The target was an SMI1/KNR4 family protein from Bacillota.

Target sequence: MNYETLFDLFDRKCRNIDETSFYFKTDPNEVEHYIGYLPQYEMPYWVGYCDIENGWECKTAKELFEAPIFDGKSIKDRWNEIVLISIGGINFDEWKIDYCL

Starting antibody Fv, with heavy and light chains each numbered sequentially: VH: EVQLQESGPSLVKPSQTLSLTCSVTGDAITIRRLSWIRKFPGNKLEYMGYIDNSGSTLYHPSLKSRISITRDTSKNQYYLQLNSVTTEDTATYYCASLRSNVWGAGTTVTVSS VL: DIVLTQSPATLSVTPGDSVSLSCRASQSVDDELHWYQQKSHESPRLLIKYASIRLSGIPSRFSGSGSGTDFTLSINSVETEDFGMYFCQQIDFSPYTFGGGTKLEIK

A model of the two together, with the target as the first chain:
């Protein structure tokens, strides 16, 4: 999956994107990172407490994907390092089968 | 540190079900996805499928109708079940945690009448 | 299914030689390509992940390159402990197919 595809899922506020997870290829421990979208909140886009104490929230997909949260760089900046684990709580391999029909 | 060890029968008759166990010792919590891989005579490897820590499975499409991968977290064990075996299922079977590069020693299963 | 074609099937070399092993995919797998070594009577071990990332503890004489459909595992100055089978695996799309392997053997 390329960056534009994941960004578009978040920017269009597609169903089942809350709790999207990934790790960086260059991290030898492959620590898992969590992002999501909860439309009931004023600041519906979020990053989990694993990366920011008490989490972090913002209003737009652009803010989420361009914020320099991951060692001073953004999801967009580090996209070539990202391995998706799940989208919307669905295992990414299962997601590809279900949504790439 | 974590170790994997396969166990089960070394000989299975055609049309029977092959049942294997992967036992985990050490730091079992580090396993996020447990895969089964087999090596046929002639050094051909086949990825059979996995079960992850949420219980979700993915199977090789050619095996999907006869394979089952399950786990028992209380025993730190994973299971492979392959139904209706033929001589073409003769192989060395491995369980592996590929993200952590941990493999079992492998168990050789011969399907023969 | 994505077919991975490894060549050559067998490489006969003298220790100290430098070699390159080829893996070609039937369609692009981006960088989703791993390299494994399997010595006689041993389990496979991962050498290189994502085409070019060498795992900790793997000697620096091993390196991987390529993207898309063409991938290379290079061994600079083969040592006696390097003889055995080498497999590529793609992890871009299920089933996660393996190549047929290259046997590296002593000349």
């Amino acid at each position: 999956m390329n960056y534009e595809t994941l960004f578009d899922l978040f920017d269009r506020k597609c169903r089942n994107i809350d709790e999207t997870s990934f790790y960086f290829k260059t991290d030898p421990n492959e620590v898992e990172h969590y992002i999501g979208y909860l439309p009931q909140y004023e600041m519906p886009y979020w990053v989990g407490y694993c990366d920011i104490e008490n989490g972090w929230e913002c209003k737009t997909a652009k803010e989420l994907f361009e914020a320099p949260i991951f060692d001073g760089k953004s999801i967009k900046d580090r996209w070539n390092e990202i391995v998706l684990i799940s989208i919307g709580g669905i295992n990414f391999d299962e997601w590809k089968i279900d949504y790439c029909l | 540190e974590v170790q994997l060890q396969e166990s089960g029968p070394s000989l299975v008759k055609p049309s029977q079900t092959l049942s294997l166990t992967c036992s985990v010792t050490g730091d079992a919590i580090t396993i996020r996805r447990l895969s089964w891989i087999r090596k046929f005579p002639g050094n051909k490897l086949e990825y059979m499928g996995y079960i992850d820590n949420s219980g979700s499975t993915l199977y090789h499409p050619s095996l999907k109708s006869r394979i089952s991968i399950t786990r028992d977290t209380s025993k730190n064990q994973y299971y492979l079940q392959l139904n209706s075996v033929t001589t073409e299922d003769t192989a060395t079977y491995y369980c592996a945690s590929l993200r952590s590069n941990v493999w079992g020693a492998g168990t050789t299963v011969t399907v023969s009448s | 299914d994505i077919v991975l074609t490894q060549s050559p099937a067998t490489l006969s070399v003298t220790p100290g030689d430098s070699v390159s092993l080829s893996c070609r995919a039937s369609q692009s797998v981006d960088d989703e390509l791993h390299w494994y070594q399997q010595k006689s009577h041993e389990s496979p071990r991962l050498l290189i992940k994502y085409a070019s990332i060498r795992l900790s503890g793997i000697p620096s004489r091993f390196s991987g390159s390529g993207s898309g459909t063409d991938f290379t595992l290079s061994i600079n100055s083969v040592e006696t402990e390097d003889f055995g089978m080498y497999f590529c695996q793609q992890i871009d799309f299920s089933p996660y197919t393996f190549g047929g392997g290259t046997k590296l053997e002593i000349k």

All structures and binding effects here, however plausible, were computed rather than measured.

Step 1 tried methionine in place of both heavy Tyr50 and heavy Ser56, and the predicted result was a large loss of binding. Tyr50 had hydrogen-bonded to target Asn91 and Asp93 and rested against the latter, while Ser56 only grazed the target. The variant had no reliable pose. Methionine lacks tyrosine's ring and hydroxyl, making position 50 the likelier cause.

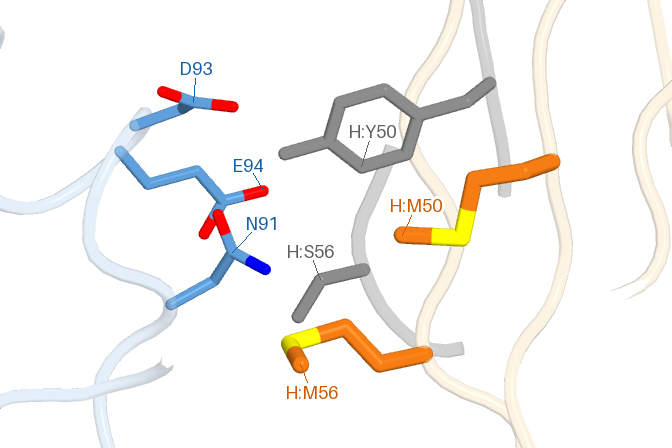
Methionines at heavy 50 and 56 near target Asn91, Asp93 and Glu94, with old side chains gray, new ones orange and the target blue. The close-ups each come from a single predicted structure, whose polar contacts are dashed; the description keeps to bonds found in a majority of the models.

Step 2, with asparagine in place of heavy Arg33 and glutamate in place of light Ile53, gave a far weaker predicted hit than the starting design. Arg33 had formed a salt bridge with target Asp93, and Ile53 had lain against target Lys25. No dependable pose emerged, so the two effects could not be separated.

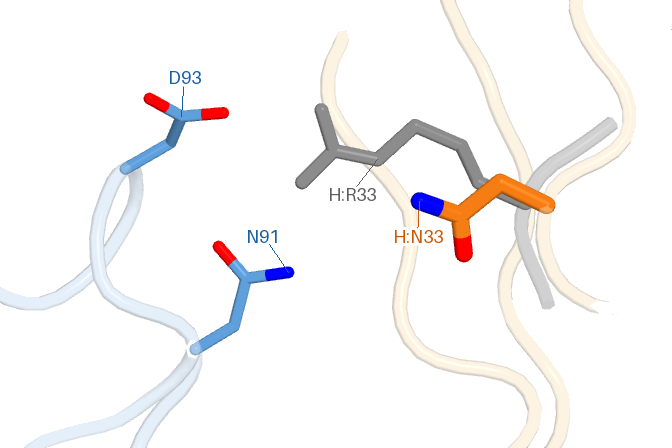
Asparagine in place of heavy Arg33, overlaid on the earlier pose near target Asn91 and Asp93.

In step 3, grafting on aspartate in place of heavy Tyr50 greatly loosened the modelled grip. This replacement alone left the pose uncertain. Aspartate was probably too short to reproduce tyrosine's hydrogen bonds, and its charge would tend to repel target Asp93.

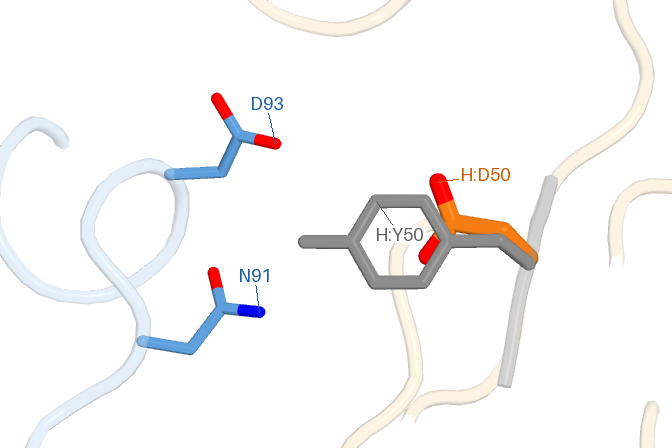
Aspartate in place of heavy Tyr50, overlaid on the earlier pose near target Asn91 and Asp93.

With asparagine in place of light Asp31, tyrosine in place of light Lys49 and tryptophan in place of light Tyr50, predicted binding in step 4 came out about equal to the start. The old residues had made salt bridges to target Lys25 and Glu30 and a hydrogen bond to target Tyr23, respectively. The binder now sat differently, with Tyr49 against target Ile97, Cys100 and Leu101, and Trp50 against a patch including target Met1, Trp95 and Tyr99. Aromatic packing apparently compensated for the lost polar contacts, but the starting design was retained.

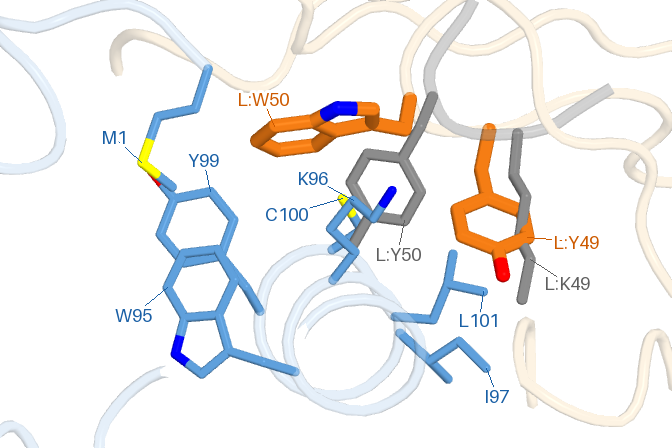
Tyrosine at light 49 and tryptophan at light 50, with the old binder overlaid on the new pose near target Met1, Trp95, Ile97 and Cys100.

Introduced in step 5, lysine in place of both heavy Arg32 and heavy Arg33 was a neutral change for predicted binding. In the first heavy-chain loop, Lys33 preserved the salt bridge to target Asp93, while Lys32 gave up the one to target Glu32 and merely brushed it. That bridge therefore seemed dispensable. Neither lysine was carried forward from this step.

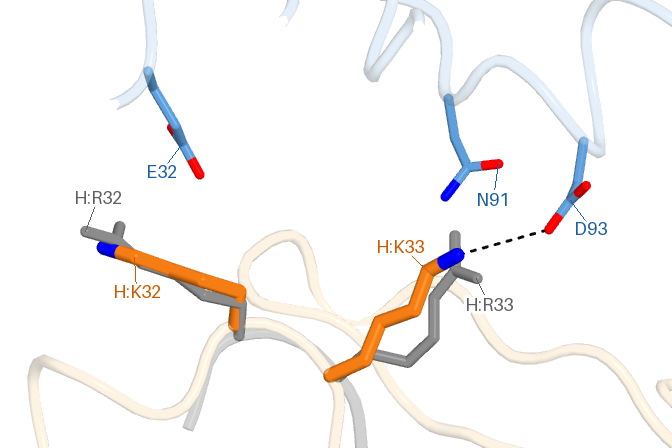
Lysines at heavy 32 and 33 near target Glu32, Asn91 and Asp93.

When the binder took on leucine in place of heavy Arg33, serine in place of heavy Tyr50 and asparagine in place of heavy Asp52 in step 6, the result was a large predicted loss. The original residues had all bonded to target Asn91 or Asp93, and the variant could not be placed reliably. Given step 3, losing Tyr50 may have been enough.

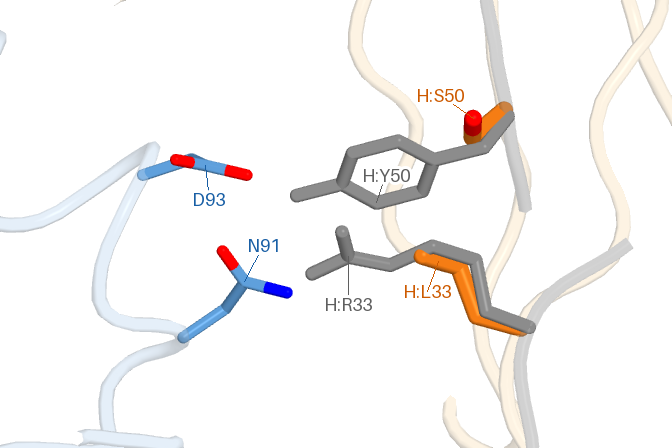
Leucine at heavy 33 and serine at heavy 50, overlaid on the earlier pose near target Asn91 and Asp93.

Step 7, with arginine in place of light Ile91, gave a stronger predicted hit and became the best design so far. Neither side chain, in the third light-chain loop, touched the target consistently, so contacts did not explain the gain. Added positive charge may have suited this acidic target from a distance.

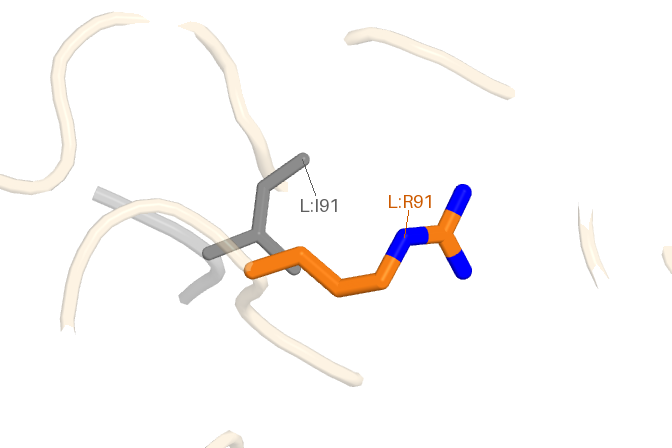
Arginine in place of light Ile91, with no target residue close enough to draw.

In step 8, grafting threonine in place of heavy Arg32 and serine in place of heavy Arg99 onto that design sharply loosened its modelled grip. Arg99, in the third heavy-chain loop, had lain against target Tyr23, hydrogen-bonded to the backbone of target Glu30, and formed salt bridges with target Glu30 and Glu32. Both short, neutral replacements barely reached the target. Since the Arg32 bridge had seemed dispensable, losing Arg99 probably mattered more.

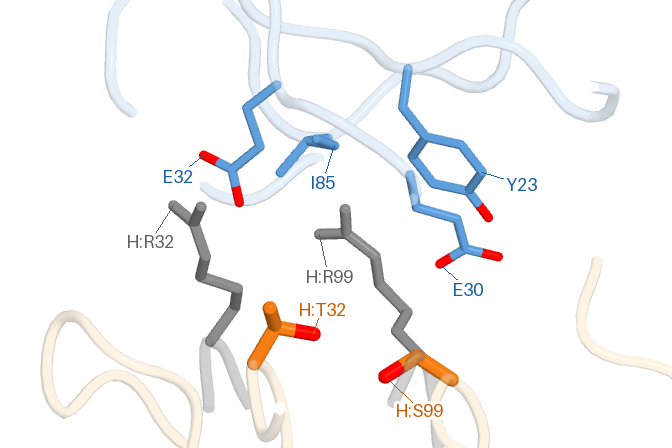
Threonine at heavy 32 and serine at heavy 99 near target Tyr23, Glu30 and Glu32.

With tyrosine in place of heavy Arg33, tryptophan in place of heavy Tyr50 and phenylalanine in place of light Tyr96, predicted binding in step 9 came out far weaker than for the best design so far. Each original side chain had offered target Asp93 a charge or a hydroxyl. No trustworthy pose remained, suggesting that aromatic bulk could not substitute for well-placed polar groups around this carboxylate.

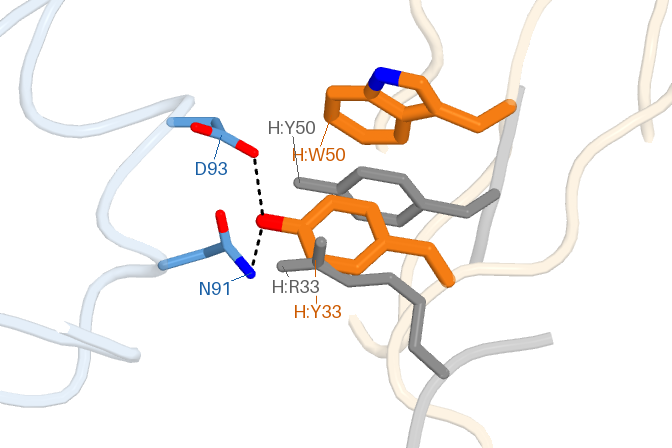
Tyrosine at heavy 33 and tryptophan at heavy 50 near target Asn91 and Asp93.

Introduced together in step 10, lysine in place of heavy Arg32, glutamate in place of heavy Arg33 and lysine in place of heavy Asn53 were an improvement for predicted binding. Both arginine salt bridges disappeared, with Lys32 skimming the target and Glu33 making no lasting contact. However, Lys53 reached from the second heavy-chain loop to form a salt bridge with target Glu32, which Asn53 had not engaged, and heavy Arg99 gained packing against target Glu30. No replacement could be credited alone, but the Arg33 bridge was evidently not essential. All three joined light Arg91 in the best design so far.

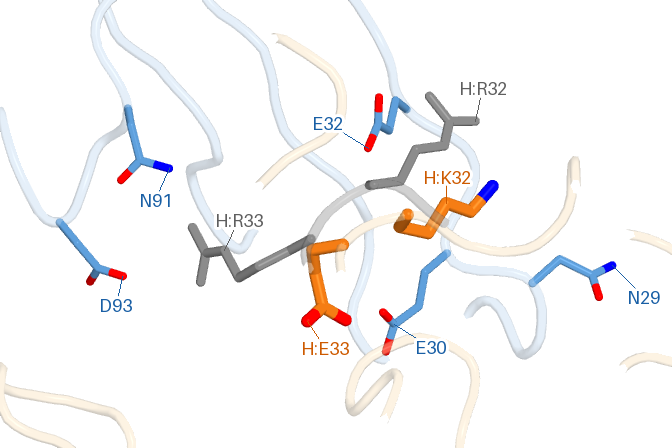
Lysine at heavy 32 and glutamate at heavy 33 near target Asn29, Glu30, Glu32 and Asp93.

When that design took on phenylalanine in place of heavy Leu58, arginine in place of light Lys49 and methionine in place of light Phe93 in step 11, the result was a loss of predicted binding. Arg49, in the framework, kept lysine's bonds to target Glu30 and the target Lys25 backbone, while Met93 lost a faint contact with target Leu101. Phe58 spread beyond leucine's contact with target Asp93 to target Asn91 and Glu94, and heavy Tyr50 lost its hold on Asn91. The larger ring may have crowded that tyrosine.

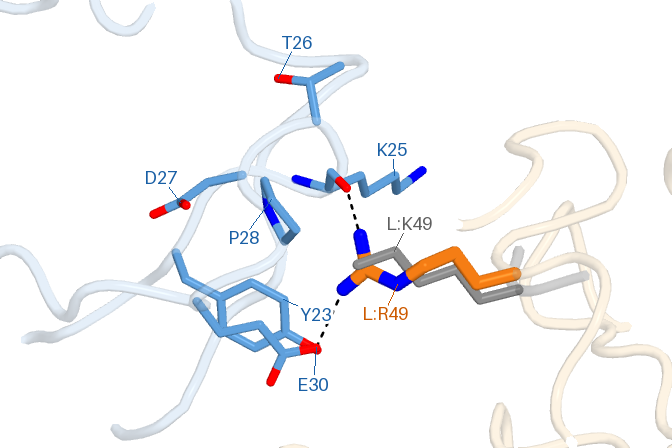
Arginine in place of light Lys49 near target Tyr23, Lys25 and Glu30.

Step 12, with histidine in place of heavy Lys32 and glutamine in place of light Ile53, gave a far weaker predicted hit than the best design so far. Lys32 had only skimmed target Asn29, Glu30 and Glu32, and Ile53 had rested on target Lys25. The pose became unreliable. As in step 2, a polar residue at light 53 accompanied a large loss, hinting that nonpolar contact with the lysine's hydrocarbon stem mattered.

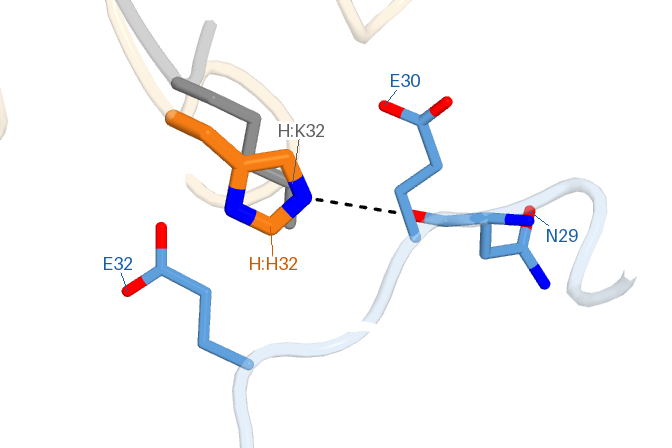
Histidine in place of heavy Lys32 near target Asn29, Glu30 and Glu32.

In step 13, grafting on serine in place of both heavy Thr30 and light Glu32 improved the modelled grip, and both were carried forward. Neither position held a steady contact before or after, leaving the gain unexplained. Removing a negative charge may have eased repulsion from the acidic target.

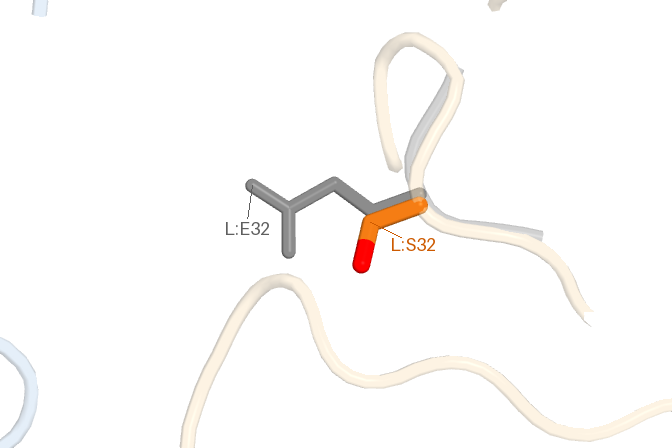
Serine in place of light Glu32, with no target residue close enough to draw.

With leucine in place of heavy Asp52, phenylalanine in place of heavy Arg99 and tyrosine in place of light Asp92, predicted binding in step 14 came out far weaker than for the best design so far. Asp52 had hydrogen-bonded to target Asn91, and Asp92 through its backbone to target Lys96. The variant had no reliable pose. Phenylalanine could not reproduce Arg99's salt bridges to target Glu30 and Glu32, a likely contributor.

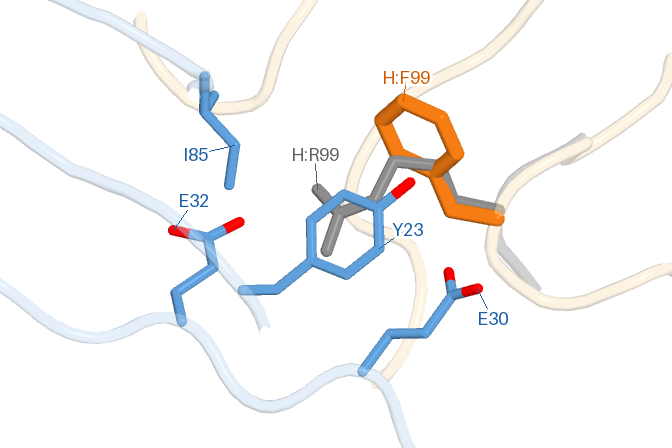
Phenylalanine in place of heavy Arg99 near target Tyr23, Glu30 and Glu32.

Introduced in step 15, asparagine in place of heavy Tyr50 and phenylalanine in place of heavy Lys53 were a major setback for predicted binding. Neither new residue held contact with the target. The hydrogen bonds to target Asn91 and Asp93 vanished along with Lys53's salt bridge, and heavy Arg99 stopped packing against target Glu30 and Glu32. Polarity at heavy 50 seemed insufficient without tyrosine's reach.

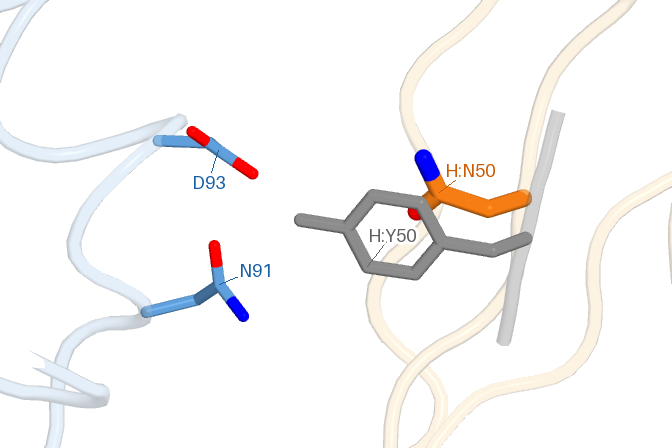
Asparagine in place of heavy Tyr50 near target Asn91 and Asp93.

The overall best design came from step 13 and carried heavy Ser30, Lys32, Glu33 and Lys53 with light Ser32 and Arg91. It was predicted to bind far better than the start, with moderate confidence in its interface.

Final sequence: VH: EVQLQESGPSLVKPSQTLSLTCSVTGDAISIKELSWIRKFPGNKLEYMGYIDKSGSTLYHPSLKSRISITRDTSKNQYYLQLNSVTTEDTATYYCASLRSNVWGAGTTVTVSS VL: DIVLTQSPATLSVTPGDSVSLSCRASQSVDDSLHWYQQKSHESPRLLIKYASIRLSGIPSRFSGSGSGTDFTLSINSVETEDFGMYFCQQRDFSPYTFGGGTKLEIK

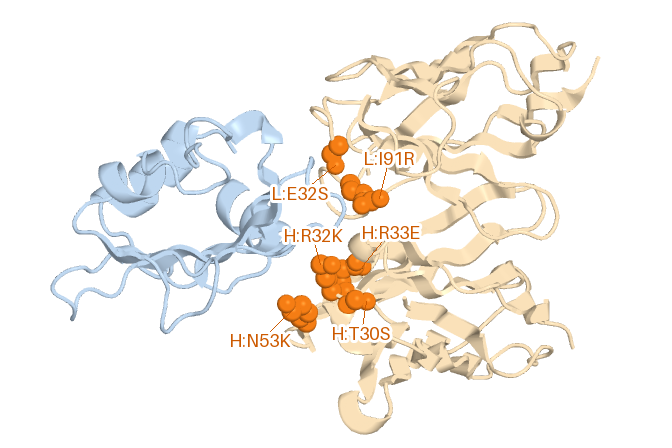
The final complex, with the target pale blue, the binder pale orange and side chains differing from the start shown as orange spheres.

The predictions favored long, positive side chains facing target Glu30 and Glu32, supplied by heavy Arg99, heavy Lys53 and light Lys49, with heavy Lys32 bonding to the target Asn29 backbone. Around target Asn91 and Asp93, they favored hydrogen bonds from heavy Tyr50, heavy Asp52 and light Tyr96, with modest bulk at heavy Leu58. Target Lys25 was met by acidic light Asp31, nonpolar light Ile53 and aromatic light Tyr50, which also engaged target Tyr23 and Val83. The backbone of light Asp92 held target Lys96, and a more positive light chain just outside the contact area appeared helpful.

The clearest thing to avoid was replacing heavy Tyr50. Variants that removed the charge of heavy Arg99 or made light Ile53 polar also fared much worse in the predictions, though those replacements were never tested alone.